Client: My target is a GntR family transcriptional regulator from Gammaproteobacteria.

Its sequence is: MSYNSTHSPKIGQMNRLTIIEKNKLGLILEGDVLLPHRDIPKGQPTQVGKWLDLFVYLDNHGHAIATPQQPYTAVGRFADLQVVEINDIGIFLDWGLPKDLLLPFSEEVGTVHAGDFVIVYTYIDEVSGRITASMKLEKFLDQQPHHYEVGNPVALIVESMTDLGVKVIVDHTYWGLIYHSDVKSDLEIGDEIEGFVKHIREDGKLDIAEQAIINTPEARESLEEMIMRRLSEYGGTLPISDKSSPDEIHKILGVSKSAFKRALGSLYRERKIIIKPDVVIKKI

The starting minibinder, 64 residues long, is: MSRKEREALEQAQYEKHYRELFRAQREGRLDGLTDEEIDQLYDALQAANFPEFARLFREWLARQ

Backbone model:
Amino acid sequence: MSYNSTHSPKIGQMNRLTIIEKNKLGLILEGDVLLPHRDIPKGQPTQVGKWLDLFVYLDNHGHAIATPQQPYTAVGRFADLQVVEINDIGIFLDWGLPKDLLLPFSEEVGTVHAGDFVIVYTYIDEVSGRITASMKLEKFLDQQPHHYEVGNPVALIVESMTDLGVKVIVDHTYWGLIYHSDVKSDLEIGDEIEGFVKHIREDGKLDIAEQAIINTPEARESLEEMIMRRLSEYGGTLPISDKSSPDEIHKILGVSKSAFKRALGSLYRERKIIIKPDVVIKKI
Amino acid sequence: MSRKEREALEQAQYEKHYRELFRAQREGRLDGLTDEEIDQLYDALQAANFPEFARLFREWLARQ
């Protein structure tokens, strides 16, 4: 049984909020949250009694406001954010909302400049009640034991490059390492990628492999399907053929020349393509 | 004036104008404003530009 009750909104997070009132200023939502009229999403309900999924944050003076926009981060998460301003109050980060995210100087590591990208953790400052960022990542990582098993899928943020491999933030909670031999793509600091637990060391440290593969055949696009998709995207032609160098083929499709030639052979036998010395053409 | 005192003064002014804006809405006094005019009032308030907010508030709502 559901009753009309006002709950405190989850500040700095996504909320499902009931519409209490619609007026000239916008929507007044459950918990006395304002969604300004210009931010009301088109094609979603606006009637009193309906609900919306909205991110809730604070205006400059502590009043709760909502947005349908998905910011780049939330309370309890790490993200790579751009420094947009530094002043006598602190460092201000672009997290995808009109109000910038504060990184206090006490939470800075090293020296940052406007335009820099920095990896931060977002939390509620217990004294001010404000949404706050920190570069002191160690305070928020590995604070409790994990319960991973080998093969578990994980979400990753690339934090740094080391001699041993790529240091990553695992599920916004733990440190992990991808050895260079397990890297499958050109990773950059701040990249958000999927991976899986490859090995758990005796001290509990996580060895991660880059790709989380969806292991159902239906979820995977075959090379033949990928070639046909690329042909459609490029107006019916690809500037490579079975005569192209392995480097050219890898650059455009990310596959070996032998795999490419096998796929072209199959598509040709199915009468889906024409193969010319320098180009593959989608057959009408 | 200390930083804390300046922040408290700004907060008090913000709360006063925030209440004024929402009272005007409840009283139907915003009904004659365009969406663009509502945006300007709200933006001035959010920027803590209280002189601008008060100017717009007086100029536009008093004409009703």
């Amino acid at each position: 049984m559901s009753y009309n009750s006002t709950h405190s909104p989850k500040i700095g997070q996504m909320n499902r909020l009931t519409i209490i009132e619609k007026n000239k200023l916008g929507l007044i939502l459950e918990g006395d949250v304002l969604l300004p009229h210009r931010d009301i999403p088109k094609g979603q309900p606006t009637q009193v009694g309906k609900w919306l999924d909205l991110f809730v944050y604070l205006d400059n003076h502590g009043h709760a406001i909502a947005t349908p926009q998905q910011p780049y981060t939330a309370v309890g998460r790490f993200a790579d954010l751009q420094v947009v301003e530094i002043n006598d109050i602190g460092i201000f980060l672009d997290w995808g909302l009109p109000k910038d995210l504060l990184l206090p100087f006490s939470e800075e590591v090293g020296t940052v400049h406007a335009g820099d990208f920095v990896i931060v953790y977002t939390y509620i400052d217990e004294v001010s009640g404000r949404i706050t960022a920190s570069m002191k990542l160690e305070k928020f990582l590995d604070q409790q034991p994990h319960h991973y098993e080998v093969g578990n899928p994980v979400a990753l943020i690339v934090e740094s490059m080391t001699d041993l491999g790529v240091k990553v933030i695992v599920d916004h909670t733990y440190w992990g390492l991808i050895y260079h031999s397990d890297v499958k793509s050109d990773l950059e600091i701040g990249d958000e990628i999927e991976g899986f637990v490859k090995h758990i060391r005796e001290d509990g440290k996580l060895d991660i492999a880059e790709q989380a593969i969806i292991n159902t055949p239906e979820a995977r696009e075959s090379l033949e399907e990928m070639i046909m998709r690329r042909l459609s995207e490029y107006g019916g032609t690809l500037p490579i053929s079975d005569k192209s160098s392995p480097d050219e083929i890898h650059k455009i499709l990310g596959v070996s020349k032998s795999a490419f030639k096998r796929a072209l052979g199959s598509l040709y036998r199915e009468r889906k393509i024409i193969i010319k010395p320098d180009v593959v053409i989608k057959k009408i | 004036m200390s930083r804390k005192e300046r922040e408290a003064l700004e907060q008090a002014q913000y709360e006063k104008h925030y209440r004024e804006l929402f009272r005007a809405q409840r009283e139907g006094r915003l009904d004659g404003l365009t969406d663009e005019e509502i945006d300007q009032l709200y933006d001035a308030l959010q920027a803590a530009n209280f002189p601008e907010f008060a100017r717009l508030f007086r100029e536009w709502l008093a004409r009703q």

What is the site like?

Consultant: It includes a hydrophobic patch of target residues L25, I28, L34 and P36, along with basic K24 and R38, acidic E21 and D59, and the histidines H37, H61 and H63. All structures and binding effects here come from computation, not experiment. Each design is made from, and compared with, the best so far, which I call the working design.

Client: What does F22V do in the binder's first helix?

Consultant: The starting binder has no reliable placement on the target, so F22 has no known partners. The mutation is predicted to be deleterious. Valine is smaller and less suited to a helix, but the pose remains uncertain, so contacts offer no explanation.

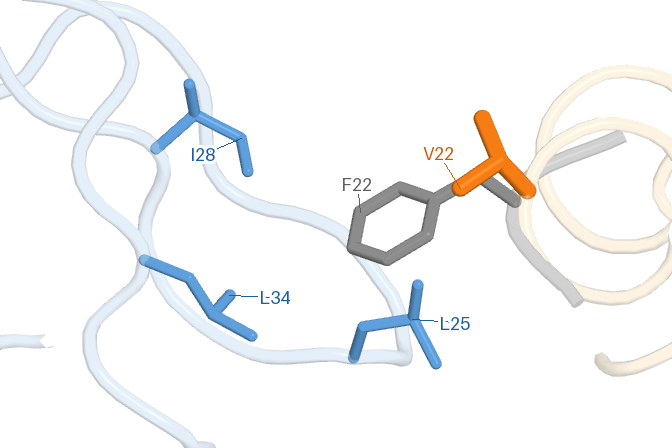
F22V is shown with target L25, I28 and L34, the old side chain in gray, the new in orange and target residues in blue. Dashes in these pictures mark polar contacts in a single prediction; some don't hold up in repeat predictions, and the text doesn't count them.

Client: What about E15L in that helix, together with A48S in a loop?

Consultant: Neither original residue has contacts I can trust. The pair is predicted to be deleterious. The binder still lacks a dependable pose, and the two effects cannot be separated.

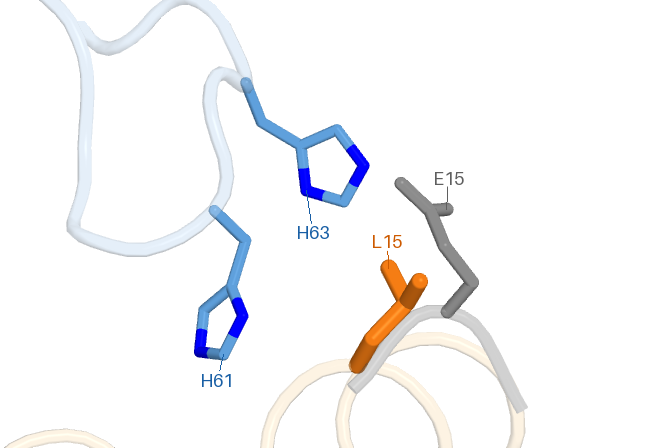
E15L is shown with target H61 and H63.

Client: And E10Q, earlier in the first helix?

Consultant: What E10 touches is unknown. Swapping its acid for an amide is predicted to be deleterious, with no trustworthy interface to say why.

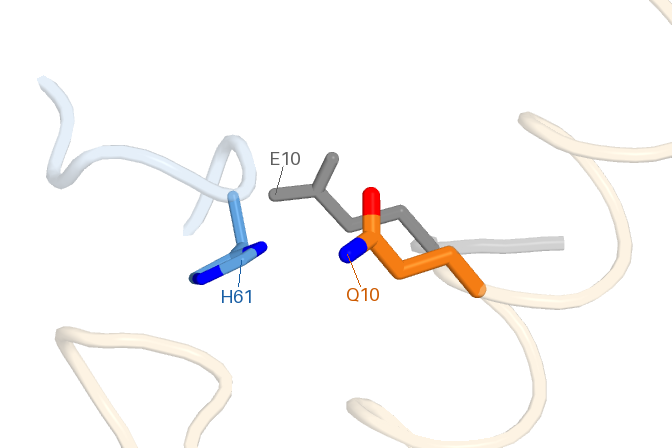
E10Q is shown with target H61.

Client: How does Q25F fare in the same helix?

Consultant: Q25 has no assignable partner in the starting design. An aromatic ring here is predicted to be deleterious, and its contacts are just as uncertain.

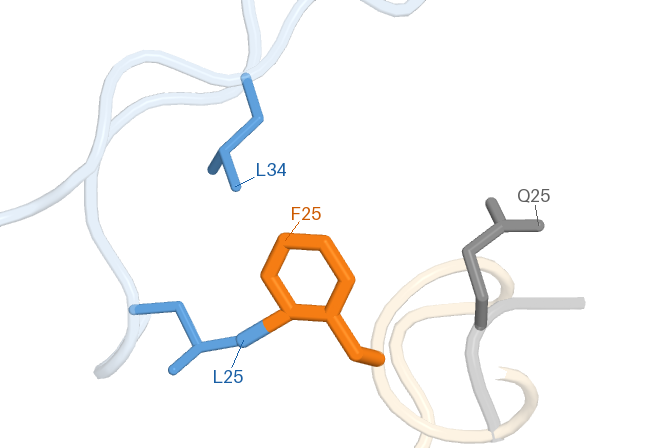
Q25F is shown with target L25 and L34, the old binder overlaid on the new pose.

Client: What happens with E15P?

Consultant: E15's partners are again unresolved, and this design is predicted to be deleterious. No clear pose emerges. Proline may disrupt the first helix, though that would not explain the design containing E15L.

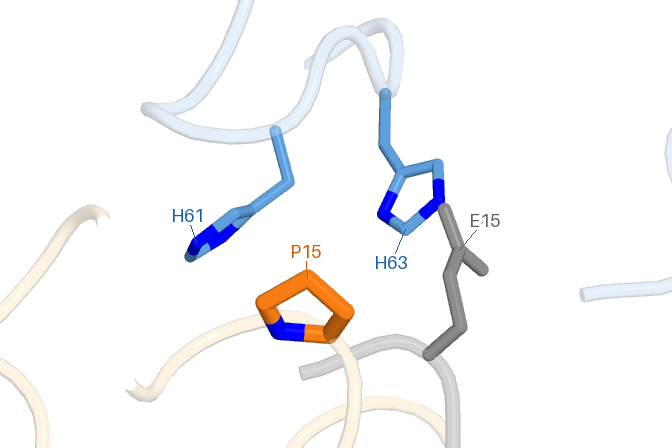
E15P is shown with target H61 and H63.

Client: What about Q46L, in the binder's second helix?

Consultant: I cannot place Q46 against the target. Making it hydrophobic is predicted to be deleterious, and the docking stays ambiguous.

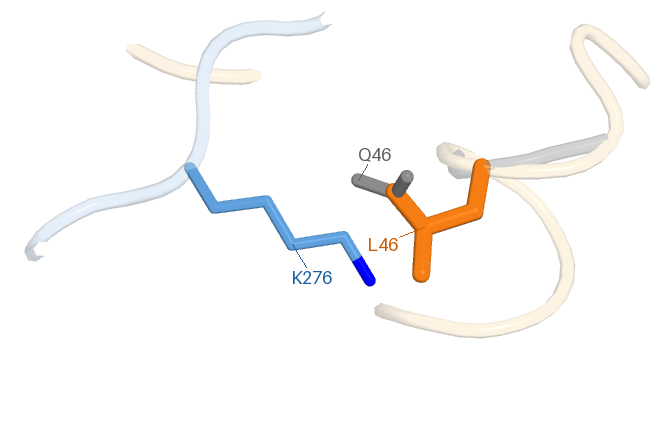
Q46L is shown with target K276, the old binder overlaid on the new pose.

Client: And an acid there, Q46E?

Consultant: It replaces the same unplaced glutamine and is also predicted to be deleterious. Glutamate keeps the shape and adds charge, but without a credible pose the cause is open.

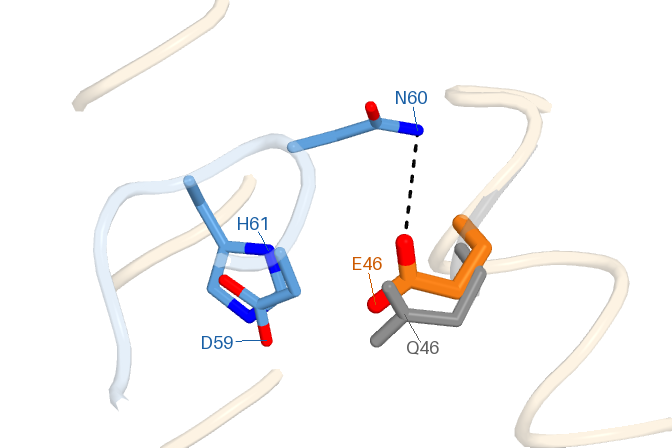
Q46E is shown with target D59, N60 and H61.

Client: D35K reverses a charge in the second helix. What follows?

Consultant: D35 has no established contacts to compare. The reversal is predicted to be deleterious, and the lysine's position on the target is unreliable too.

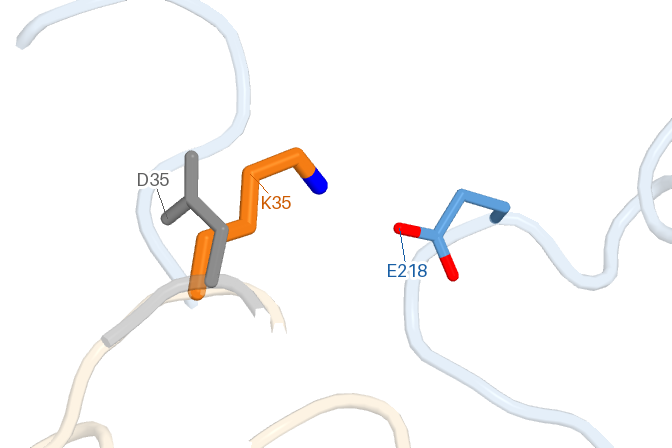
D35K is shown with target E218, the old binder overlaid on the new pose.

Client: How about D39E with Q46D, both in that helix?

Consultant: The partners of D39 and Q46 are undetermined. Together the mutations are predicted to be deleterious, for reasons the uncertain pose cannot reveal. The starting sequence remains the working design.

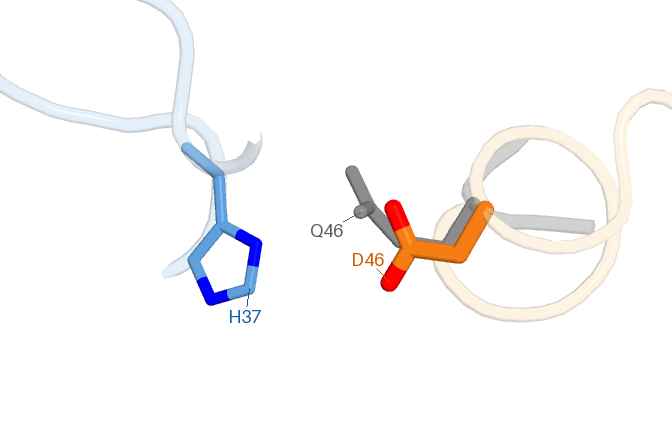
Q46D is shown with target H37, the old binder overlaid on the new pose.

Client: What does Y18R do in the first helix?

Consultant: Y18 has no defined contacts. The mutation is predicted to be beneficial and enters the working design. The binder now takes a credible pose, with R18 hydrogen bonding to target H63 and resting against it. Arginine's long side chain ends in a flat group of hydrogen bond donors, which may suit a histidine ring and help fix the binder's position.

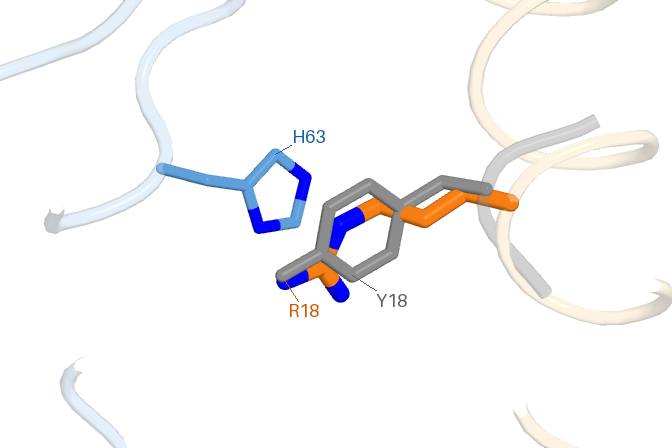
Y18R is shown with target H63.

Client: What about R19A next door, plus W60Y in the third helix?

Consultant: Neither R19 nor W60 touches the target consistently. The pair is predicted to be beneficial, so both carry forward. A19 and Y60 make no lasting contact either, so the interface does not explain it. An effect on the binder's own fold is possible, but neither mutation can be credited alone.

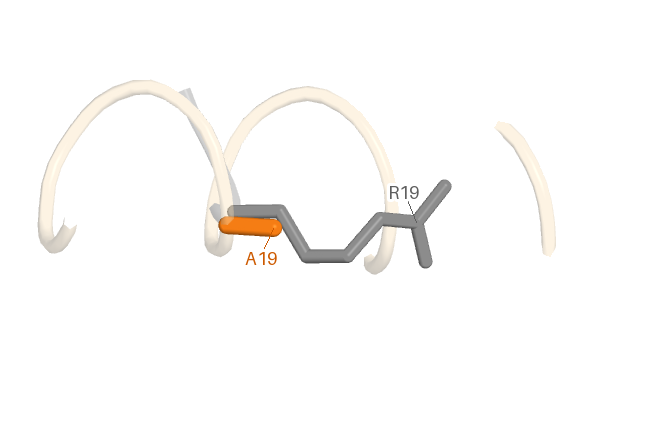
R19A is shown, with no target residue near enough to draw.

Client: And L30V, in the loop after the first helix?

Consultant: Binder L30 lies against target K24 and L25. Shortening it is predicted to be deleterious, so leucine stays. V30 keeps the contact with K24 but loses L25, suggesting that leucine's extra reach is needed to cover this hydrophobic spot.

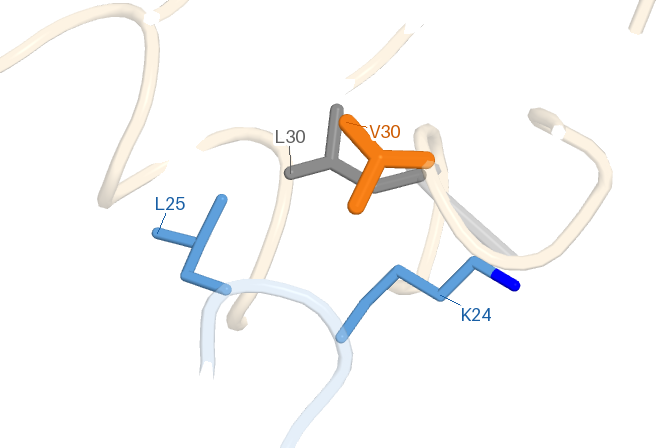
L30V is shown with target K24 and L25.

Client: What happens with Q25G, back in the first helix?

Consultant: In the working design, Q25 sits against target N23 and L25. Removing its side chain is predicted to be beneficial, and the mutation is kept. G25 only grazes N23, but binder F22 gains contact with target I28 and L34, and binder R26 with target E21. In the second helix, D35 loses a backbone hydrogen bond to target H37, D39 loses its packing there, and Y42 comes away from target P36.

Glycine usually costs helix stability, but here it may make room for F22 to settle onto the hydrophobic patch. That fits the result for bulky Q25F, although that design has a different background and no reliable pose.

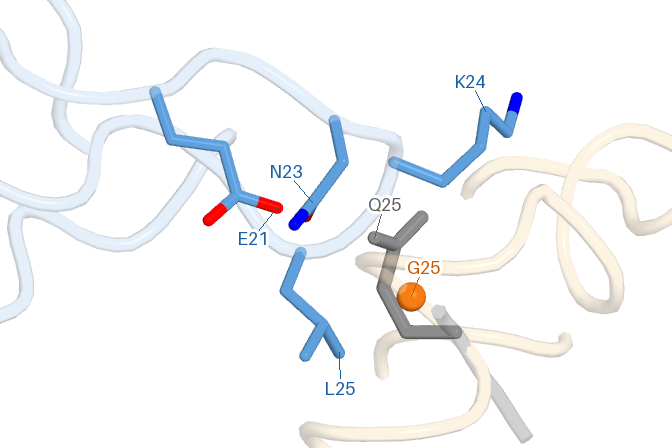
Q25G is shown with target E21, N23, K24 and L25.

Client: What about D35N in the second helix, with A48S in the following loop?

Consultant: Binder D35 forms a salt bridge with target K24 and leans on H37, while A48 just brushes target H61. This pair is predicted to be beneficial, and both are kept. N35 retains the H37 contact without the salt bridge, and S48 hydrogen bonds to H61. Binder Q11 also gains contact with H61, while Q46 loses its backbone hydrogen bond to it.

Serine's hydroxyl plausibly gives that histidine a better partner, but neither mutation is isolated. A48S also appears in the deleterious pair with E15L, so it guarantees nothing by itself.

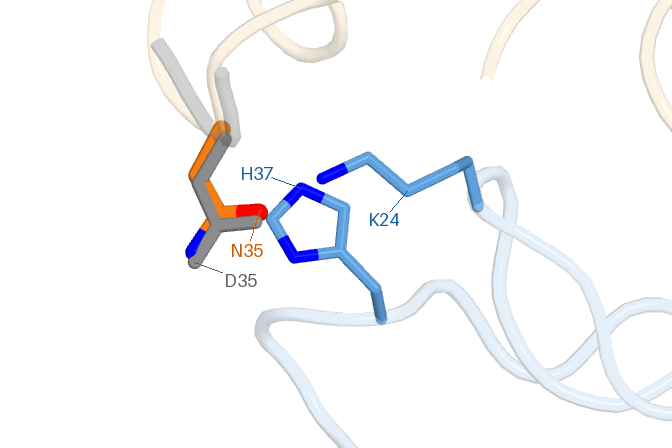
D35N is shown with target K24 and H37.

Client: Which design is best overall?

Consultant: The one carrying Y18R, R19A, Q25G, D35N, A48S and W60Y. It is predicted to be far better than the start, with a confidently modelled interface.

Its sequence is: MSRKEREALEQAQYEKHRAELFRAGREGRLDGLTNEEIDQLYDALQASNFPEFARLFREYLARQ

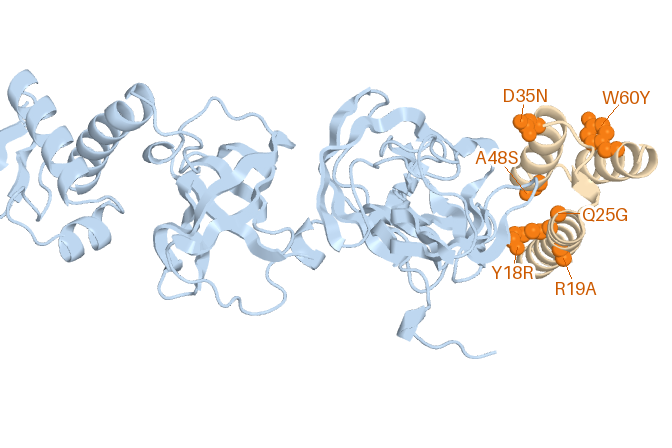
The final complex is shown with the target in pale blue, the binder in pale orange and side chains that differ from the start as orange spheres.

Client: So what does this target want from a binder?

Consultant: The predictions favor a hydrophobic center with polar partners around it. Binder L21, F22, L30 and I38 cover target L25, F22 extends to I28 and L34, and Y42 meets L34 and, in the final model, P36 again.

Target H63 takes hydrogen bonds from binder E15 and R18, target H61 from Q11 and S48, and target D59 from Y14. The binder's acidic D39 and D43 pair with target R38. Many of these roles rest on modelled contacts alone.

The clearest preferences, from single mutations, are arginine at binder position 18, leucine's reach at 30 and glycine at 25. The predictions argue against shortening L30 and, more tentatively because those poses are uncertain, against shrinking F22, adding bulk at 25, placing proline at 15 or lysine at 35, and replacing E10 or Q46.